The target is a putative pterin-4-alpha-carbinolamine dehydratase from Nitrincola.

Target sequence: MDKQECNFCRADAPRLNAEQIQQELTVLPGWQLLNEQGEEKLSRQFSFKDFASALAFTNQIGAFAESIGHHPDLLTRWGSVTVTWYTHKIGGVQQGDFLCAIETELLFSRQNTG

Starting minibinder sequence: SESEEERRKRELEERITKAMEKLSARAKAYGLSISEEMLALVLKYPKIGEELFEFMLSNNADKLTEEQIKELREDMKEIVEIAKELLQ

Folding the sequences together gives this model.
Amino acid sequence: MDKQECNFCRADAPRLNAEQIQQELTVLPGWQLLNEQGEEKLSRQFSFKDFASALAFTNQIGAFAESIGHHPDLLTRWGSVTVTWYTHKIGGVQQGDFLCAIETELLFSRQNTG
Amino acid sequence: SESEEERRKRELEERITKAMEKLSARAKAYGLSISEEMLALVLKYPKIGEELFEFMLSNNADKLTEEQIKELREDMKEIVEIAKELLQ
């Protein structure tokens, strides 16, 4: 039938085509598209001056993840946080993962330097 | 006088504050929590914020009825339109 179901009520937005993916990566410098055992993941390491700053950023990303119902892998070390977005159900990345990466960047840019 | 432009901006800010409060209250009634970070994103980058909001709805669709989703979507559309006017 011609009636479009409410696909925007779900994370079933159409996958980005190759041109869209390239455009998204262009605006996300520092992010890498990893392939780990066949699973695509969108990942970036952020640098901080100490562990306390890294942990504070980790908590900000965690609160964001809870609010949207989608969660990244977070690796917090002294002086760094590696944030990795992917969608486990599909074993890869979708538009929502790129949107989460964009918000991660905006949250990082709002951090005061210490 | 030029106070007309200041009055227009103030009225837009009052409208978007009310719209955001309405969205937050409705979302809370449906068992969701709209973060301040998401609302700030919508204010600064309305298109990206709206897309992320749609992603959030999708992740919680099994907890919501179609009518609840429609209401939340309409609330966000109002916020996005006001945010775009504020950015002009």
């Amino acid at each position: 039938m011609d009636k479009q179901e409410c696909n925007f009520c779900r994370a079933d937005a159409p996958r980005l085509n190759a041109e869209q993916i390239q455009q998204e990566l262009t605006v996300l410098p520092g992010w890498q598209l990893l392939n780990e055992q066949g699973e695509e993941k969108l990942s970036r390491q952020f640098s901080f001056k100490d562990f306390a700053s890294a942990l504070a950023f980790t908590n900000q990303i965690g609160a964001f993840a809870e609010s949207i119902g989608h969660h990244p892998d977070l690796l917090t070390r002294w002086g760094s946080v590696t944030v990795t977005w992917y969608t486990h159900k599909i074993g890869g990345v979708q538009q929502g993962d790129f949107l989460c990466a964009i918000e991660t960047e905006l949250l990082f840019s709002r951090q005061n330097t210490g | 006088s030029e106070s007309e432009e200041e009055r227009r901006k103030r009225e837009l800010e009052e409208r978007i504050t009310k719209a955001m409060e309405k969205l937050s209250a409705r979302a809370k009634a449906y068992g969701l929590s709209i973060s301040e970070e998401m609302l700030a994103l919508v204010l600064k980058y309305p298109k990206i914020g709206e897309e992320l909001f749609e992603f959030m709805l999708s992740n919680n669709a099994d907890k919501l009825t179609e009518e609840q989703i429609k209401e939340l979507r309409e609330d966000m559309k109002e916020i996005v339109e006001i945010a775009k006017e504020l950015l002009q």

All structures and binding outcomes here are computed predictions, and none is measured in an experiment.

What happens if we change the binder's asparagine 59 to leucine? In the starting design, our first parent sequence, this helix 3 residue hydrogen-bonds to the backbone of target Ile68 and rests against Gly69. The variant comes out behind in the prediction. Leu59 lies against target Ala11 and His70 instead, and these contacts probably cannot repay the loss of a hydrogen bond.

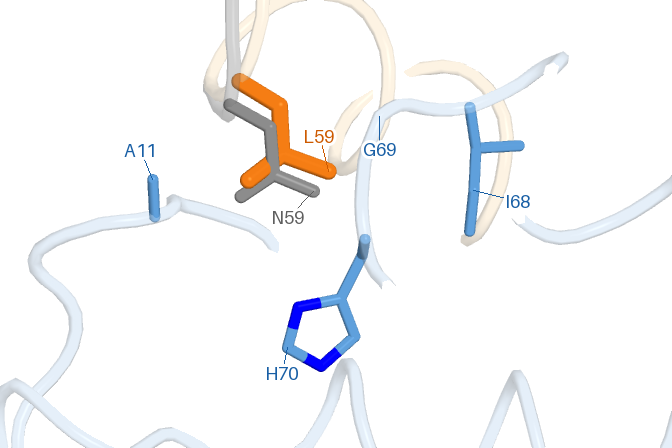
Asparagine 59 (gray, old) to leucine (orange, new), with target Ala11, Ile68, Gly69 and His70 in blue. Throughout, dashed lines are the polar contacts of just the one model drawn; the discussion ignores those that don't recur across predictions.

How about leucine 41 to lysine together with phenylalanine 55 to tyrosine? Leu41, on binder helix 2, grazes target Glu103 and Leu106, while Phe55, on helix 3, sits against target His70, Gly96 and Cys100. This variant is inferior by the score. Neither new residue can be placed reliably, so contacts offer no explanation, though tyrosine's hydroxyl may be costly to bury.

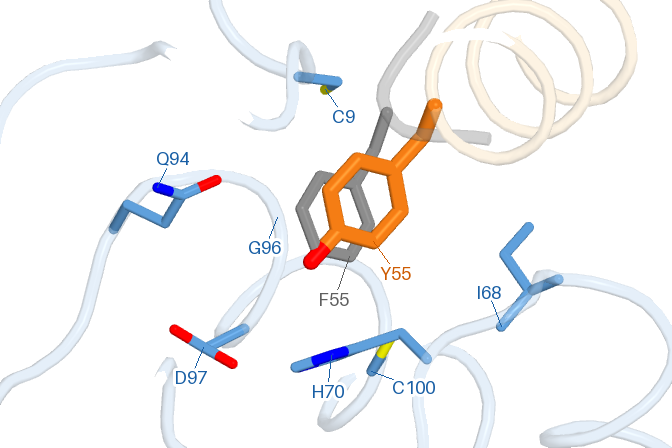
Phenylalanine 55 to tyrosine, with target residues including His70, Gly96 and Cys100.

Does it matter if we change lysine 44 to glutamine, a helix 2 position with no lasting target contact? The variant is predicted to bind more tightly and becomes the parent sequence. Gln44 forms a hydrogen bond with target Arg110. A neutral amide can accept a bond from arginine, whereas a positive lysine would tend to repel it, which plausibly accounts for the gain.

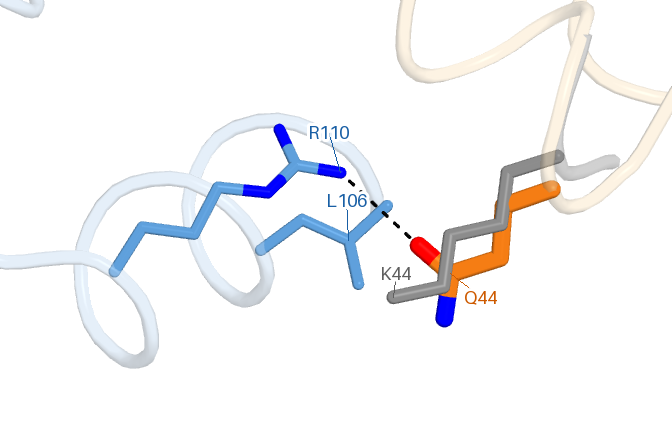
Lysine 44 to glutamine, with target Leu106 and Arg110.

What would you expect from serine 35 to threonine plus phenylalanine 55 to leucine? Ser35, in a binder loop, just brushes target Ser67, and Phe55 contacts target Phe8, His70, Gly96 and Cys100. The pair comes out far behind in the prediction, and the placement of both new residues is uncertain. Leucine may be too small to replace the ring, but its effect cannot be separated from that of threonine.

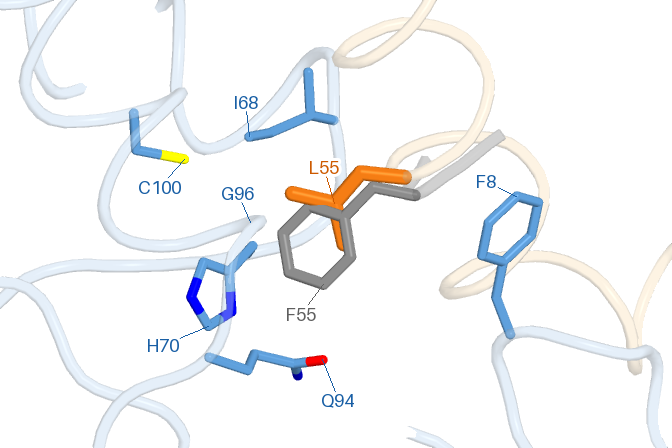
Phenylalanine 55 to leucine, with target residues including Phe8, His70, Gly96 and Cys100.

And if we take serine 35 to leucine, along with alanine 40 to aspartate? Ser35 only skims target Ser67, and Ala40, on helix 2, scarcely reaches target Arg110. This variant is superior by the score, and both substitutions carry forward. Leu35 settles against target Ala63, Phe64 and Ser67, Asp40 forms a salt bridge with Arg110, and the backbone of binder Ser33 gains a hydrogen bond to Ser67. The added nonpolar surface, the charge pairing or both could be responsible.

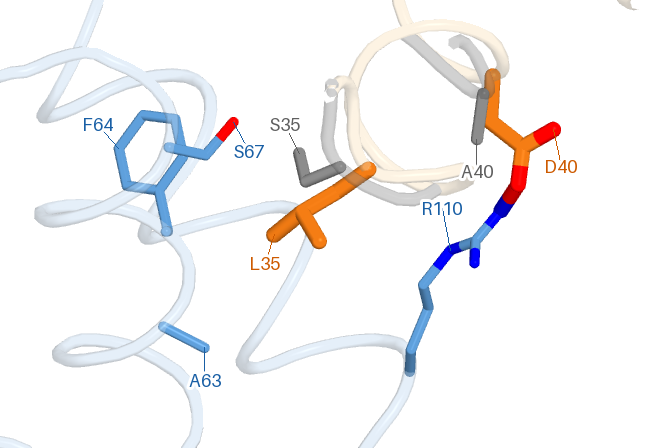
Serine 35 to leucine and alanine 40 to aspartate, with target Ala63, Phe64, Ser67 and Arg110.

Where does glutamate 37 to lysine, combined with serine 58 to tryptophan, take us? In the parent sequence, Glu37 on helix 2 leans on target Leu107, and Ser58 on helix 3 meets target Phe8. Binding is predicted to be weaker. Lys37 keeps no regular contact, while Trp58 reaches target Cys9, Thr87 and Lys89. Binder Tyr45 picks up target Leu106, but Ser33 loses its hydrogen bond, hinting that the binder sits a little differently.

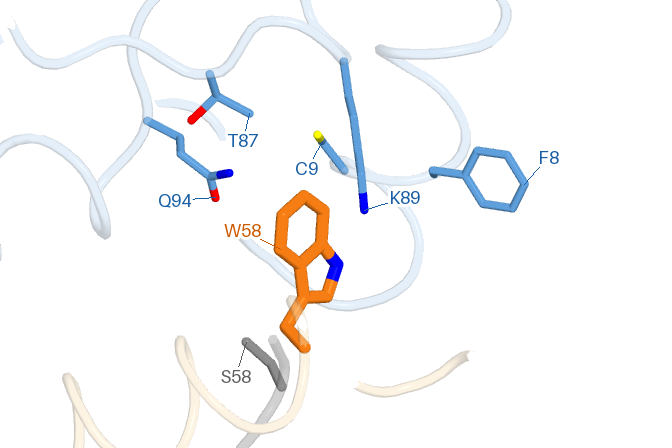
Serine 58 to tryptophan, with target Phe8, Cys9, Thr87, Lys89 and Gln94.

What of leucine 41 to arginine with tyrosine 45 to methionine? Leu41 now rests on target Leu106, and the loop residue Tyr45 has no consistent partner. The variant comes out ahead in the prediction and is the new parent sequence. Arg41 keeps the Leu106 contact and adds a salt bridge to target Glu103, while Met45 also lies on Leu106. Farther off, binder Phe55 gains target Arg10, and Ser58 touches target Ala11 and hydrogen-bonds to its backbone. Arginine's long stem and charged tip seem suited to neighboring nonpolar and acidic residues, although methionine may share the credit.

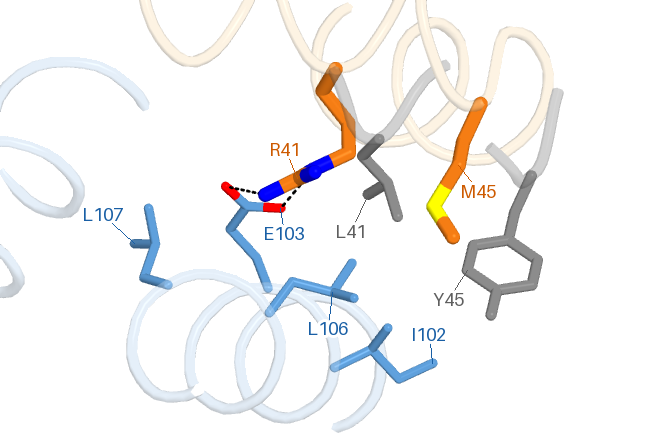
Leucine 41 to arginine and tyrosine 45 to methionine, with target Ile102, Glu103, Leu106 and Leu107.

How does the binder respond to phenylalanine 55 to tryptophan and arginine 73 to lysine? Phe55 is surrounded by target Cys9, Arg10, Ile68, His70, Gly96 and Cys100, whereas Arg73 on helix 4 has no stable contact. By the score, the variant is far inferior. There is no dependable placement for either new residue. An oversized ring in a snug site is the likelier cause, but the pairing leaves that unproven.

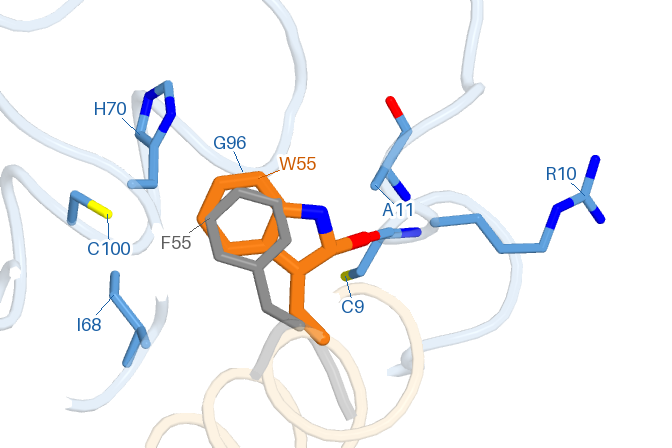
Phenylalanine 55 to tryptophan, with target residues including Cys9, Ile68, His70 and Cys100.

What does serine 58 to tryptophan do on its own? Ser58 now nestles against target Arg10 and Ala11 and hydrogen-bonds to the Ala11 backbone. The variant is predicted to bind more weakly. Trp58 spreads over target Phe8, Ala13, Thr87, Lys89 and Gln94 and bonds to the Arg10 backbone. Meanwhile, binder Phe55 trades Arg10 for Phe8 and Gln94, binder Leu52 leaves target Ile68, and the Ser33 hydrogen bond disappears. The bulky ring apparently gains its contacts at the expense of the fit elsewhere.

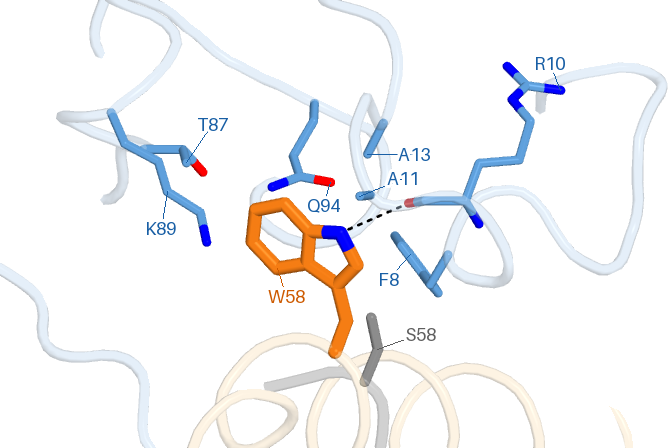
Serine 58 to tryptophan, with target residues including Phe8, Arg10, Ala11 and Gln94.

Which way does glutamate 51 to valine go? Glu51, on helix 3, lies along target Cys9 and Leu99. The prediction puts this variant far behind. Val51 touches target Phe8 and Leu99, but the binder shifts, losing the Ser33 hydrogen bond and the contacts of Met45 with target Leu106 and Leu52 with target Glu103. Valine is short, branched and less comfortable in a helix, so it may be unable to reproduce glutamate's fit.

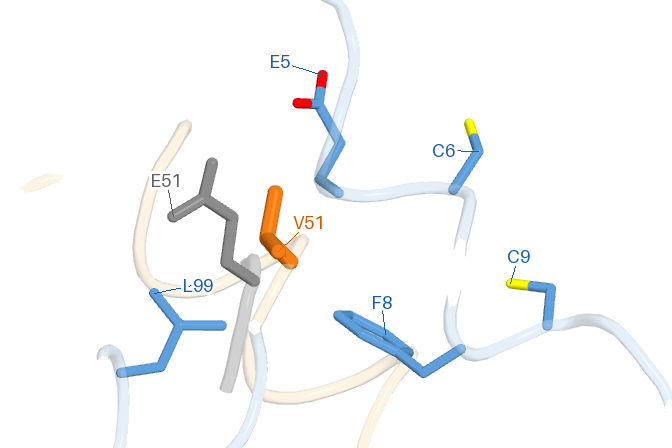
Glutamate 51 to valine, with target Glu5, Cys6, Phe8, Cys9 and Leu99.

What if we pair serine 58 to lysine with arginine 73 to serine? Ser58 contacts target Arg10 and bonds to the Ala11 backbone, while Arg73 has no regular partner. The result is inferior by the score. Lys58 meets target Phe8 and hydrogen-bonds to Gln94, Ser73 grazes Phe8, and binder Met38 gains target Ile68. However, Phe55 loses Arg10 and Ser33 loses its bond. As with tryptophan, a longer side chain at 58 may disturb an arrangement that serine allows.

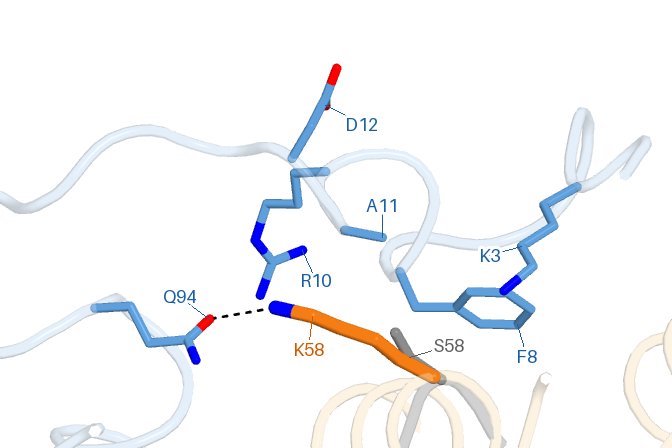
Serine 58 to lysine, with target residues including Phe8, Arg10, Ala11 and Gln94.

How would you judge arginine 41 to lysine plus isoleucine 48 to arginine? Arg41 pairs with target Glu103 and rests on Leu106, and Ile48 on helix 3 lightly brushes target Leu99 and Ile102. The variant is predicted to bind much more weakly. Lys41 keeps the salt bridge but leaves Leu106 and sits near the positive target Arg110, while Arg48 lies against Ile102. Met45's contact and Ser33's bond are lost too. Repulsion at 41 and a charge beside nonpolar surface at 48 could both contribute.

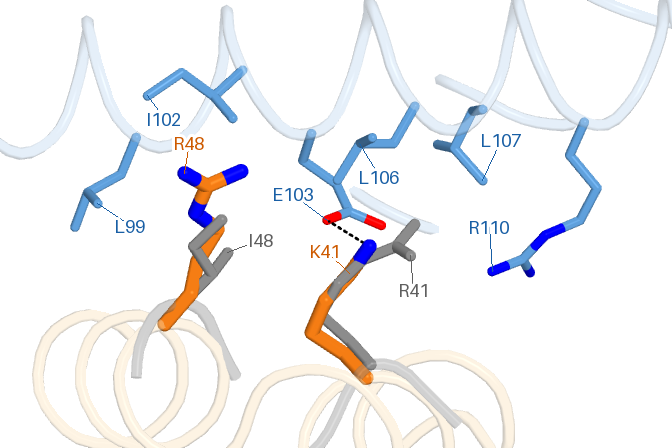
Arginine 41 to lysine and isoleucine 48 to arginine, with target residues including Ile102, Glu103, Leu106 and Arg110.

What follows from glutamate 37 to serine, which shortens the side chain lying on target Leu107? The two designs come out about level in the prediction, and the parent sequence stays. Ser37 makes only glancing contact with target Glu103, Leu107 and Arg110, while binder Leu35 regains target Phe64. Either glutamate contributes little here, or the extra contact offsets its loss.

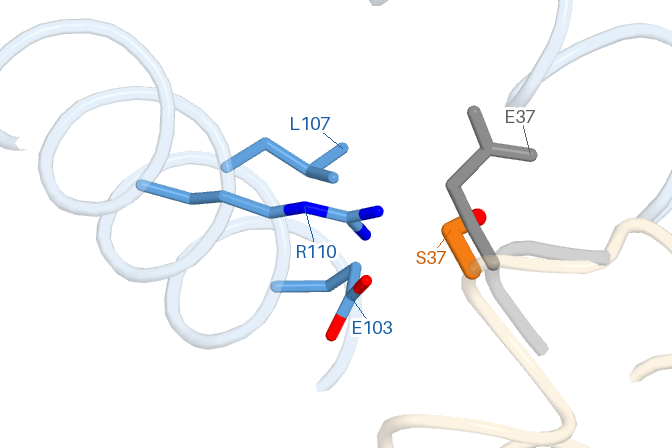
Glutamate 37 to serine, with target Glu103, Leu107 and Arg110.

And glutamate 37 to histidine with leucine 52 to phenylalanine? Glu37 touches target Leu107, and Leu52 on helix 3 fits among target Phe64, Ile68, Leu99 and Glu103. This variant is far inferior by the score. Phe52 keeps the same neighbors and His37 moves onto Phe64, but binder Leu35 loses target Ala63 and Ser67, and Ser33 loses its bond. Two rings crowding Phe64 may pry the binder's loop away.

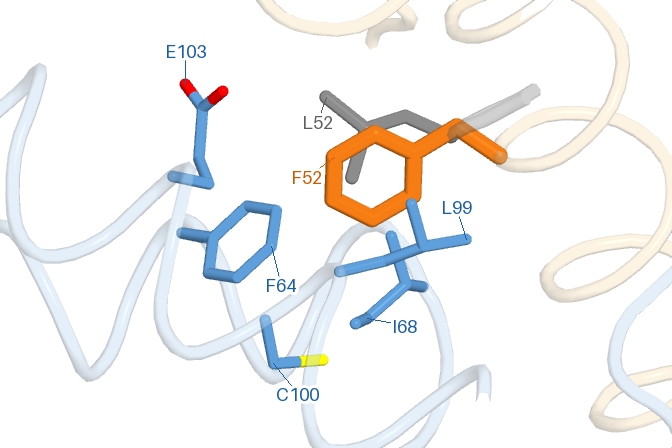
Leucine 52 to phenylalanine, with target Phe64, Ile68, Leu99, Cys100 and Glu103.

What happens with phenylalanine 55 to asparagine alone? The ring sits among target Cys9, Arg10, Ile68, His70, Gly96 and Cys100. Predicted binding is much weaker, and Asn55 cannot be located with confidence. Here the effect belongs to position 55 itself. A small polar amide presumably cannot fill the space or supply the nonpolar surface that the ring does.

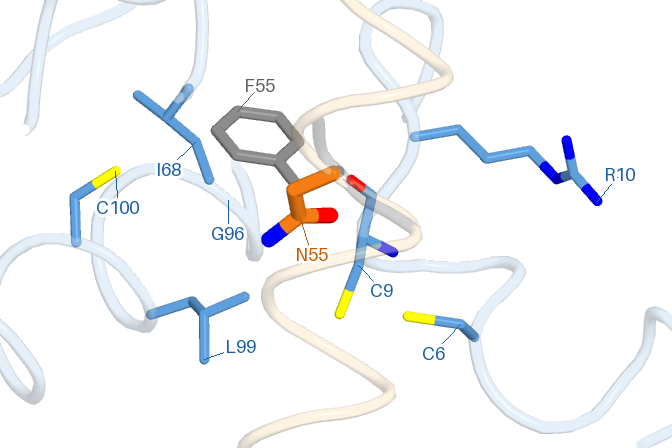
Phenylalanine 55 to asparagine, overlaid on the parent sequence's pose, with target residues including Cys9, Ile68, Gly96 and Cys100.

How do leucine 35 to glutamate and arginine 41 to leucine fare together? Leu35 contacts target Ala63 and Ser67, and Arg41 engages target Glu103 and Leu106. The variant falls behind in the prediction. Glu35 keeps both neighbors and Leu41 still touches Leu106, but the salt bridge is gone and binder Met45 slips off Leu106. Those losses are a plausible cause, as is placing a charge where leucine was.

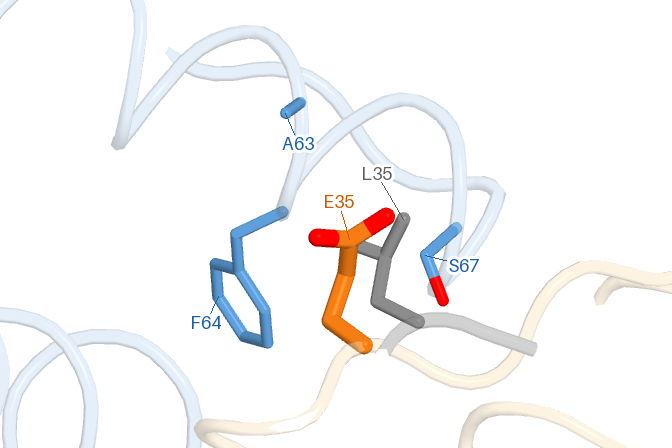
Leucine 35 to glutamate, with target Ala63, Phe64 and Ser67.

What about glutamate 50 to threonine, at a helix 3 position with no persistent target contact? By the score the variant is essentially unchanged, and it is not carried forward. Thr50 finds no steady partner either, which suggests that this position has little part in the interface.

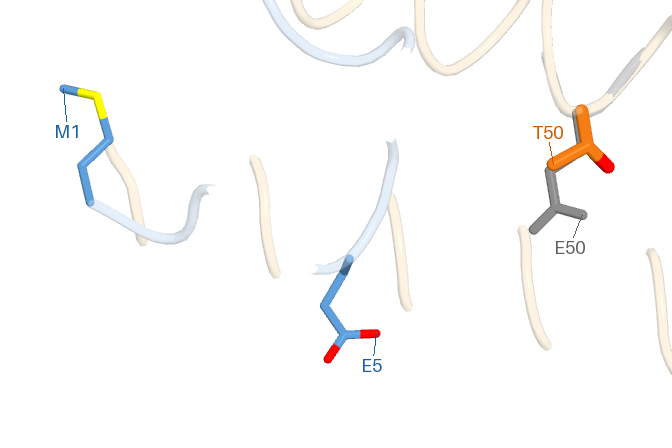
Glutamate 50 to threonine, with target Met1 and Glu5.

The best design overall therefore combines serine 35 to leucine, alanine 40 to aspartate, leucine 41 to arginine, lysine 44 to glutamine and tyrosine 45 to methionine. It comes out far ahead of the start in the prediction, and its interface is modelled with confidence.

Final sequence: SESEEERRKRELEERITKAMEKLSARAKAYGLSILEEMLDRVLQMPKIGEELFEFMLSNNADKLTEEQIKELREDMKEIVEIAKELLQ

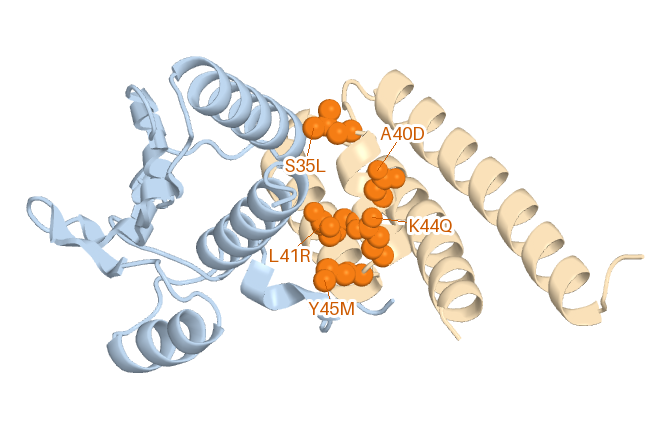
The final complex, with the target pale blue, the binder pale orange and the side chains that differ from the start as orange spheres.

So what does this target want from a binder? On helix 3, the predictions favor phenylalanine at 55 and leucine at 52, with Met56 beside them on target Ile68. Around this nonpolar center they favor the long Glu51, along with the small polar Ser58 and Asn59, which hydrogen-bond to the target's backbone.

Along helix 2 and its loops, they favor complementary charges flanked by nonpolar side chains: Asp40 facing target Arg110, Arg41 facing target Glu103, Leu35 on target Ala63 and Ser67, and Met45 on target Leu106. These arrive in pairs, so their individual shares are unknown. Glutamine is preferred to lysine at 44, although its hydrogen bond does not persist in the final model. Position 37 tolerates serine, and position 50 tolerates threonine.

The predictions argue against replacing Phe55, putting bulk at 58, or using valine at 51 or leucine at 59. With less certainty, because the substitutions come in pairs, they also discourage a ring at 52, a charge at 35 or 48, and giving up arginine at 41.